The target is a protein phosphatase 2C-like protein from Gammaproteobacteria.

Target sequence: MNDTAPILVASRTDTGHVRSHNEDAIGNDPHLGVVVLADGMGGYSSGEVASQIAVNTILDELQRVLPGLNPGELDPELGYTRQTMAVREAILRANHKIYQAAQQDTRHAGMGTTLVMAAFHGNQVTIAHVGDSRLYRMRDRRLEQLTTDHTLIQELVDHGYYNREEARTAQNKNLVTRALGIEPSVAVDVLEGLALPGDVYLLCSDGLNDMIDDSTIERTLLEAAPDIEAAAERLVERALNSGGRDNVSVVLTRVLDTHPKDLPWYKRITKILKRS

Starting minibinder sequence: MTFEEITSRMTKKELHESFVSNSRELGIIHKGGEEGFLEDMEKVRKWPREEIKKQVLVQLKKIDRANQ

Computed backbone of the complex, before any changes:
């Protein structure tokens, strides 16, 4: 059996000190190479329904589809990999299910969720998101946010009215411009890249990054390296100690080396070229 | 007239009203639902005029792109 997982996963979630319920949802399938985080929104527990639908739908869909895809295989018309197209389609299906659930039950009217996820397949990573939950990558001891928040504040940054510090301290952080479940369709941001062994990816809800800044996140990851379980625990602890005003969730992944060592060199080269 | 010129001529009350109506037209989502939206809009009423104006400018540009 070739069942070596492409990633190692560690995760933590906490309701925080102020909220009465945790409306964040986390999911992962380390063997499939998928990690998912959703930050639910809406009154009276509807947010946790939305976030759970998103995580479950996406994991179920990708468990069906991803094993049948060749790593790095391109969609012939769109130029994205087939895995990226599958991720996008899974998110759109999740959007549809949440929207339908909200239409069929007035208790859930207006419910929605953010989504951030990564799918690691071969040496490729697909990153996708909707909303203001974030994905960061740690590579070569440097933390970089790879997602761009779908918020009104981010629009101000993009148009040159705010810098990053002004955005960080802005008062209207709860205004997102995209979420799953609000409308029948949604625009999903996707990013493709190479996943290098030793990379660490951090997915988080805004309960983390509203409480601690990027330099603190980076320092925490460096201090705990290579122990991503300790890193996840410390990140949440530092967010709680800095206020814990919202639900806090983190998912950390470390990219593992899945290169088969017993292949002759010429088969390894052929396999790499076919992927690109 | 540019959006900058238009918004420079608006009173603070007009800018706040525009911010609210533009948020609804754009389908801006508040994480706390309708109650949270209304609560935040009351807080925005107390902002400096120039901060409200920045928000309205971005919203008007976004609405304009959506109508093209």
């Amino acid at each position: 059996m070739n069942d070596t997982a492409p990633i190692l996963v560690a995760s933590r979630t906490d309701t925080g000190h102020v909220r009465s319920h945790n409306e964040d949802a986390i999911g992962n399938d380390p063997h499939l190479g998928v990690v998912v985080l959703a930050d639910g929104m809406g009154g009276y527990s509807s947010g946790e329904v939305a976030s759970q639908i998103a995580v479950n739908t996406i994991l179920d869909e990708l468990q069906r589809v991803l094993p049948g895809l060749n790593p790095g295989e391109l969609d012939p018309e769109l130029g994205y990999t087939r895995q990226t197209m599958a991720v996008r389609e899974a998110i759109l299906r999740a959007n549809h299910k949440i929207y339908q659930a909200a239409q069929q039950d007035t208790r859930h009217a207006g419910m929605g969720t953010t989504l951030v996820m990564a799918a690691f397949h071969g040496n490729q990573v697909t990153i996708a998101h909707v909303g203001d939950s974030r994905l960061y990558r740690m590579r070569d001891r440097r933390l970089e946010q790879l997602t761009t928040d779908h918020t009104l504040i981010q629009e101000l940054v993009d148009h040159g009215y705010y810098n990053r510090e002004e955005a960080r301290t802005a008062q209207n952080k709860n205004l997102v411009t995209r979420a799953l479940g609000i409308e029948p369709s949604v625009a999903v941001d996707v990013l493709e890249g190479l996943a290098l062994p030793g990379d660490v990816y951090l997915l988080c809800s805004d309960g983390l990054n509203d409480m601690i800044d990027d330099s603190t996140i980076e320092r925490t990851l460096l201090e705990a390296a290579p122990d991503i379980e300790a890193a996840a625990e410390r990140l949440v602890e530092r967010a709680l100690n800095s206020g814990g005003r919202d639900n806090v969730s983190v998912v950390l992944t470390r990219v593992l080396d899945t290169h088969p060592k017993d292949l002759p060199w010429y088969k390894r080269i052929t396999k790499i070229l076919k992927r690109s | 007239m540019t959006f900058e010129e238009i918004t420079s001529r608006m009173t603070k009350k007009e800018l706040h009203e525009s911010f609210v109506s533009n948020s609804r037209e754009l389908g801006i989502i508040h994480k706390g639902g309708e109650e949270g939206f209304l609560e935040d809009m009351e807080k925005v009423r107390k902002w400096p005029r120039e901060e409200i104006k920045k928000q309205v400018l971005v919203q008007l540009k976004k609405i304009d792109r959506a109508n093209q």

All structures and outcomes here are computed rather than measured, with each effect judged by comparing predicted interfaces.

## Variant 1: I29->Y

The starting design is the first reference. Its loop residue I29 forms a backbone hydrogen bond with target V176 and rests against target V176, R178, A179 and I182. With tyrosine here, the variant ranks lower and is dropped. It cannot be placed reliably on the target, so contacts offer no explanation.

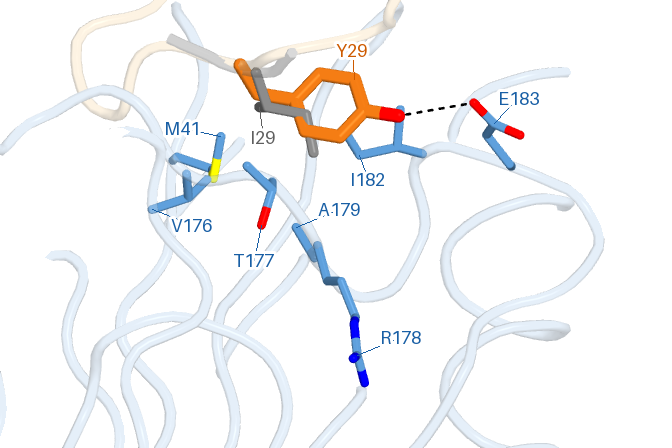
Binder swap I29->Y near target V176, R178, A179 and I182, with the old side chain gray, the new one orange and target residues blue. Dashes in these pictures mark polar contacts in a single prediction; the text follows the consensus of the predictions, so the two can differ.

## Variant 2: H30->Y

The binder's next residue, H30, lies against target N174 and L175. Swapping it for tyrosine is predicted to impair binding severely. No trustworthy arrangement of the complex emerges, so a poor fit of the larger ring is only a guess.

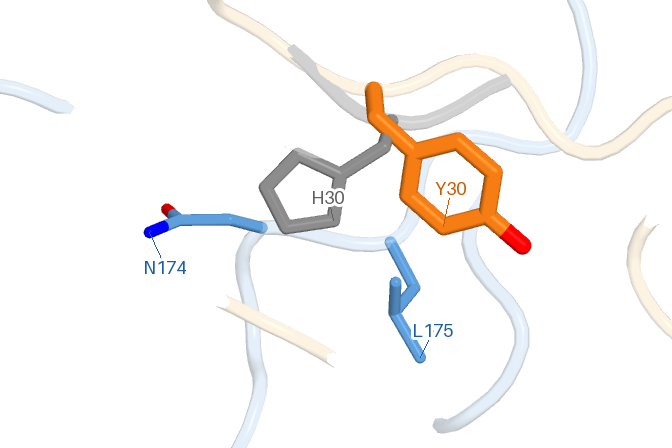
Binder swap H30->Y beside target N174 and L175.

## Variant 3: Q59->M

In the binder's fourth helix, Q59 only grazes target L152. The modelled interface improves with methionine, and this variant becomes the reference. M59 settles against L152, while binder F19 and K62 gain packing with target L175 and E155, respectively. A flexible, nonpolar side chain probably suits the leucine better than an amide does.

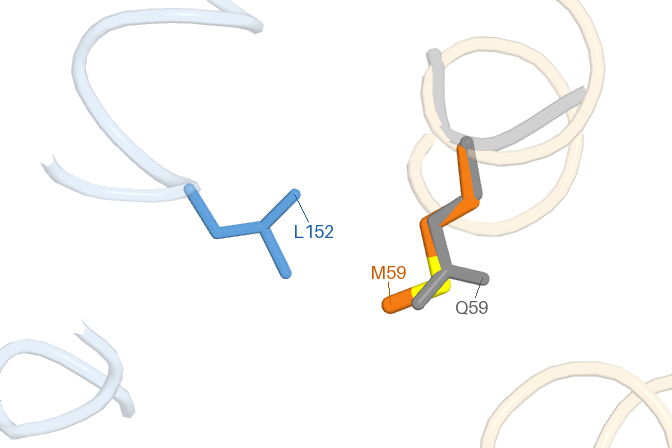
Binder swap Q59->M next to target L152.

## Variant 4: K31->Y and R65->T

Binder K31 forms salt bridges with target D39, D132 and D206, and also touches target M41, N174 and V176. Binder R65, in the fourth helix, just brushes target H159. This variant is predicted to bind much worse.

Y31 hydrogen-bonds to D39 and D132, but the salt bridges are gone, and T65 has no lasting contact. Losing a positive charge among aspartates is the likely cost, although the pair does not isolate either swap.

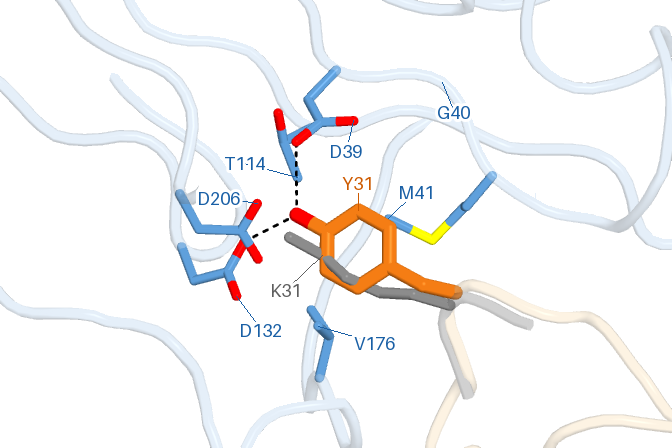
Binder swap K31->Y among target D39, D132 and D206.

## Variant 5: G32->H and G36->E

Neither G32 in the binder's loop nor G36 in its third helix touches the target consistently. Together, the swaps are predicted to improve binding, and both join the reference.

H32 hydrogen-bonds to target R19 and D246 and leans on the arginine, while E36 finds no steady partner. The histidine plausibly extends the interface, but glutamate may also steady the helix, so neither can take sole credit.

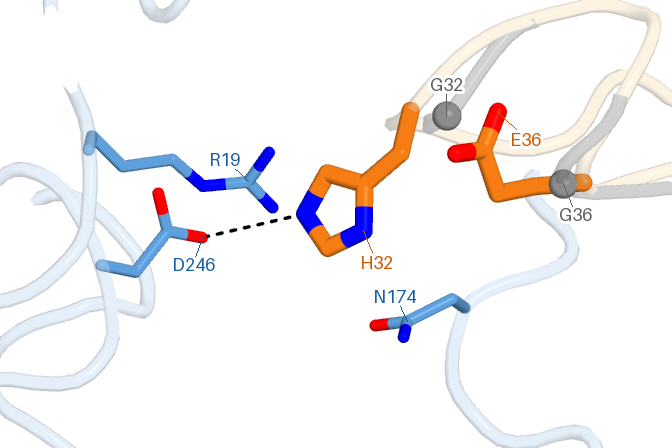
Binder swaps G32->H and G36->E, with target R19, N174 and D246.

## Variant 6: G33->D

Binder G33, another loop glycine, also lacks a stable target contact. With aspartate, the modelled interface deteriorates. D33 reaches target G42 and new salt bridges appear elsewhere, but binder K31 loses its bridge to target D39. Binder I29 and H30 also lose packing with target V176 and L175, suggesting that the loop shifts out of its preferred position.

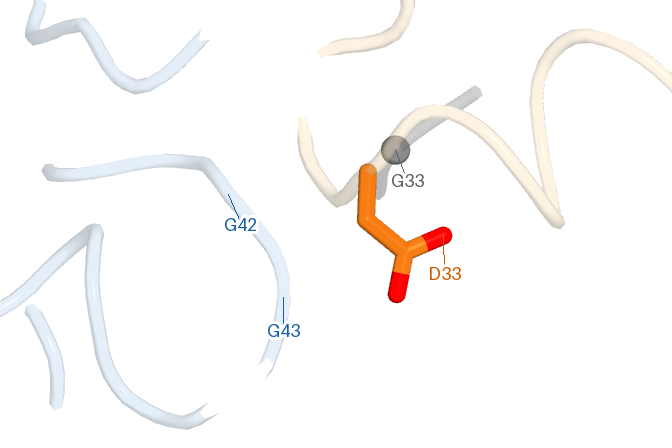
Binder swap G33->D near target G42 and G43.

## Variant 7: I28->T

Binder loop residue I28 sits against target L175 and T177. The threonine variant ranks far lower. Its placement is too uncertain to read contacts from, though a smaller, more polar side chain may cover the leucine poorly.

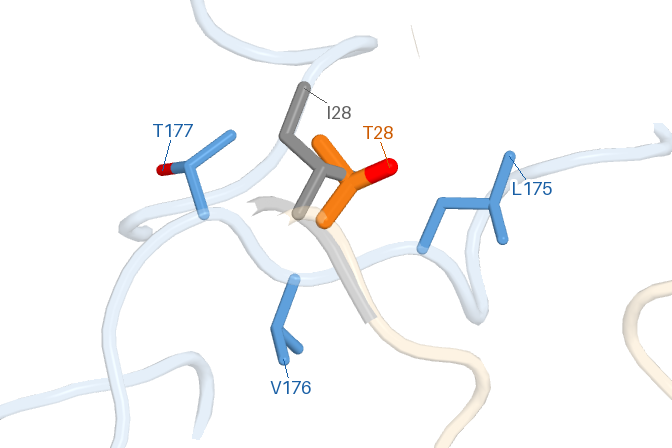
Binder swap I28->T beside target L175, V176 and T177.

## Variant 8: K31->T

This swap changes only the binder lysine that bridges target D39, D132 and D206. It is predicted to impair binding greatly, and no dependable model of the complex results. Threonine is short and neutral. Taken with the tyrosine variant, this suggests that the acidic pocket favors a long, positively charged side chain.

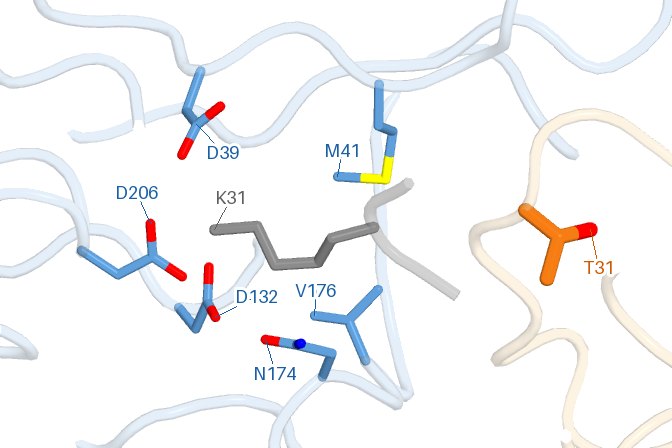
Binder swap K31->T, overlaid on the earlier design's pose, near target D39, D132 and D206.

## Variant 9: E51->G

From the binder's fourth helix, E51 touches and hydrogen-bonds to target Y162. The modelled interface deteriorates sharply with glycine. G51 keeps no steady contact, and binder K31 and K54 lose packing with target N174 and L156. Both the missing hydrogen bond and a more flexible helix could contribute.

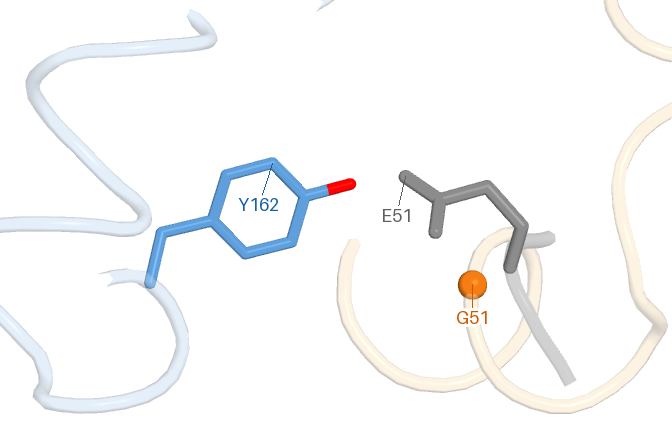
Binder swap E51->G next to target Y162.

## Variant 10: F19->Y and M59->Q

Binder F19, in the second helix, and M59 both rest on target L152. Adding a hydroxyl to the first and restoring glutamine at the second gives a variant predicted to bind much worse.

Both new residues still touch L152, and Y19 adds a hydrogen bond to target N172, so their contacts do not explain the drop. Extra polarity around the leucine may be unfavorable, which would agree with variant 3.

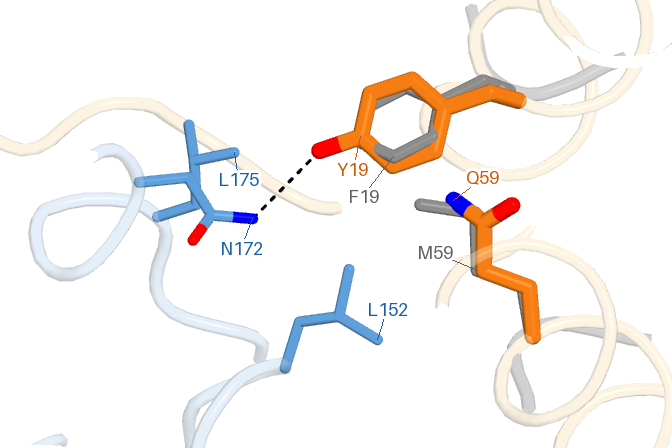
Binder swaps F19->Y and M59->Q, with target L152, N172 and L175.

## Variant 11: H30->S

In the reference, binder H30 still lies against target N174 and L175. Serine ranks far lower. S30 hydrogen-bonds to N174 but gives up the ring's packing, and binder I29 loses packing with target V176. Since tyrosine also fared poorly, histidine's particular size and shape may matter here.

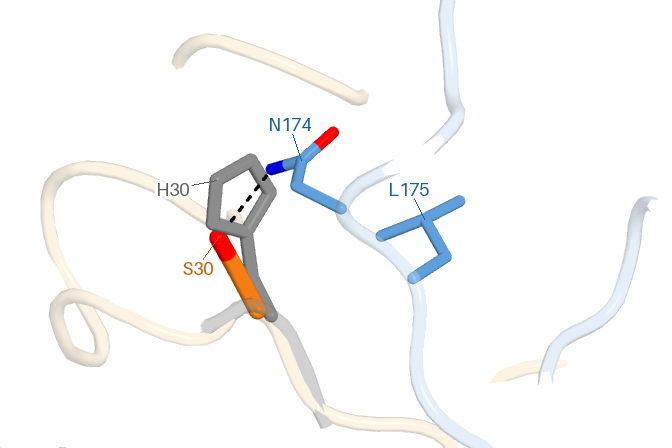
Binder swap H30->S beside target N174 and L175.

## Variant 12: I29->Y and W47->L

Binder I29 now nestles against target M41, V176 and I182. Binder loop residue W47 hydrogen-bonds to target Q171 and touches N172. The combined swaps are predicted to impair binding strongly.

Y29 keeps the backbone bond to V176 but not the packing, and L47 scarcely reaches Q171. Binder K31 also loses its contacts with target N174. Tyrosine may distort the loop, which would fit variant 1, but the leucine's share of the loss is unknown.

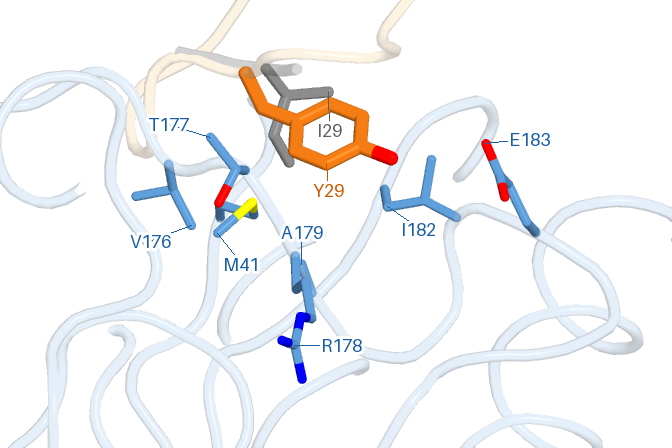
Binder swap I29->Y near target M41, V176, A179 and I182.

## Variant 13: Q55->Y

Q55, in the binder's fourth helix, touches target L156 and hydrogen-bonds to target Y162 and N172. With tyrosine, the variant is predicted to bind much better and becomes the reference.

Y55 retains a hydrogen bond to N172 while fitting against target L152, L156, Y162 and N172. Its ring probably fills this largely nonpolar patch well enough to outweigh the lost bond to Y162.

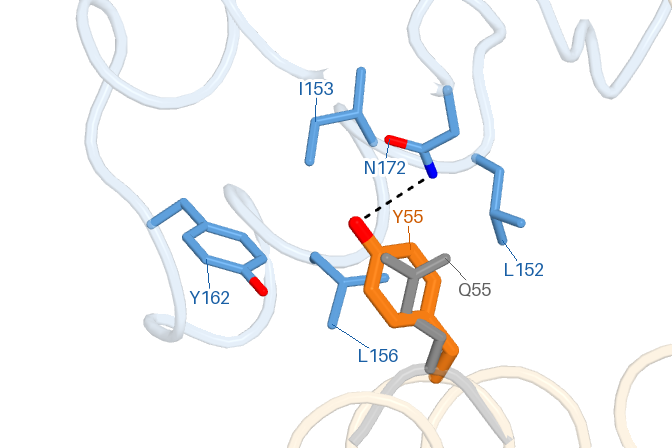
Binder swap Q55->Y among target L152, L156, Y162 and N172.

## Variant 14: I29->L and Y55->H

Binder I29 contacts target M41, V176 and I182, while Y55 occupies the patch just described. This variant ranks lower, and the reference stands.

L29 keeps the backbone bond to V176 but packs only against I182. H55 preserves most of the tyrosine's contacts, including the hydrogen bond, but loses packing with target N172. A looser fit at either site could be responsible.

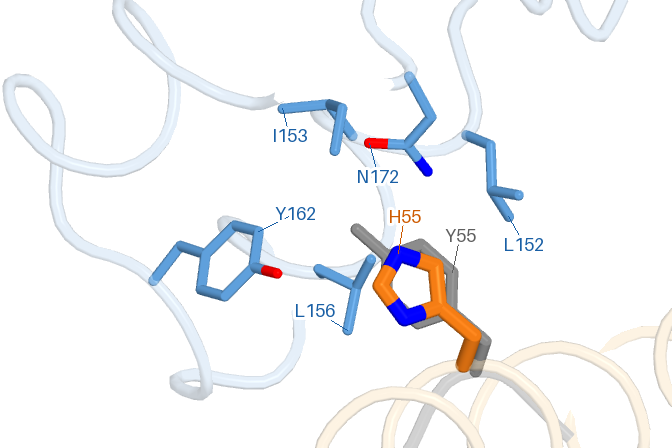
Binder swap Y55->H among target L152, L156, Y162 and N172.

## What the predictions favor

The best design is variant 13, which carries G32->H, G36->E, Q55->Y and Q59->M. Its interface is confidently modelled, and it is predicted to bind far better than the start.

Final sequence: MTFEEITSRMTKKELHESFVSNSRELGIIHKHGEEEFLEDMEKVRKWPREEIKKYVLVMLKKIDRANQ

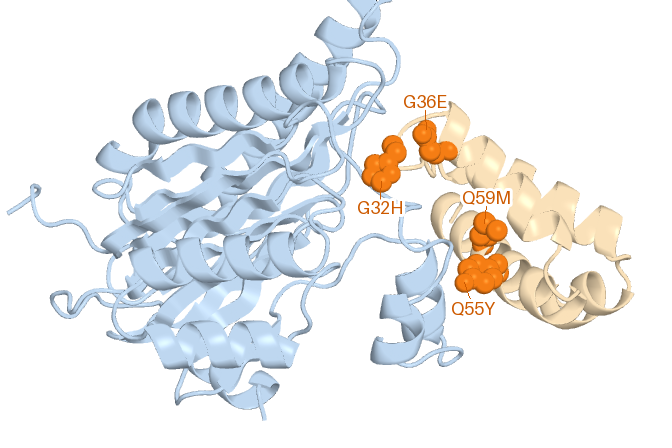
The whole final complex, with the target pale blue, the binder pale orange and side chains that differ from the start as orange spheres.

In the binder's loop, the predictions favor a positively charged K31 reaching target D39, D132 and D206. They prefer isoleucines at 28 and 29 to cover the target surface around L175, V176 and I182, with histidine at 30 and glycine at 33. Binder H32, tested only alongside E36, adds polar contacts with target R19 and D246.

Along the binder's fourth helix, they favor aromatic Y55 and nonpolar M59 on the target patch around L152 and L156, and E51 hydrogen-bonding to target Y162. They argue against neutralizing binder position 31, reshaping the side chains at 28 to 30, or adding polarity at 19 and 59, even when a swap brings a new hydrogen bond.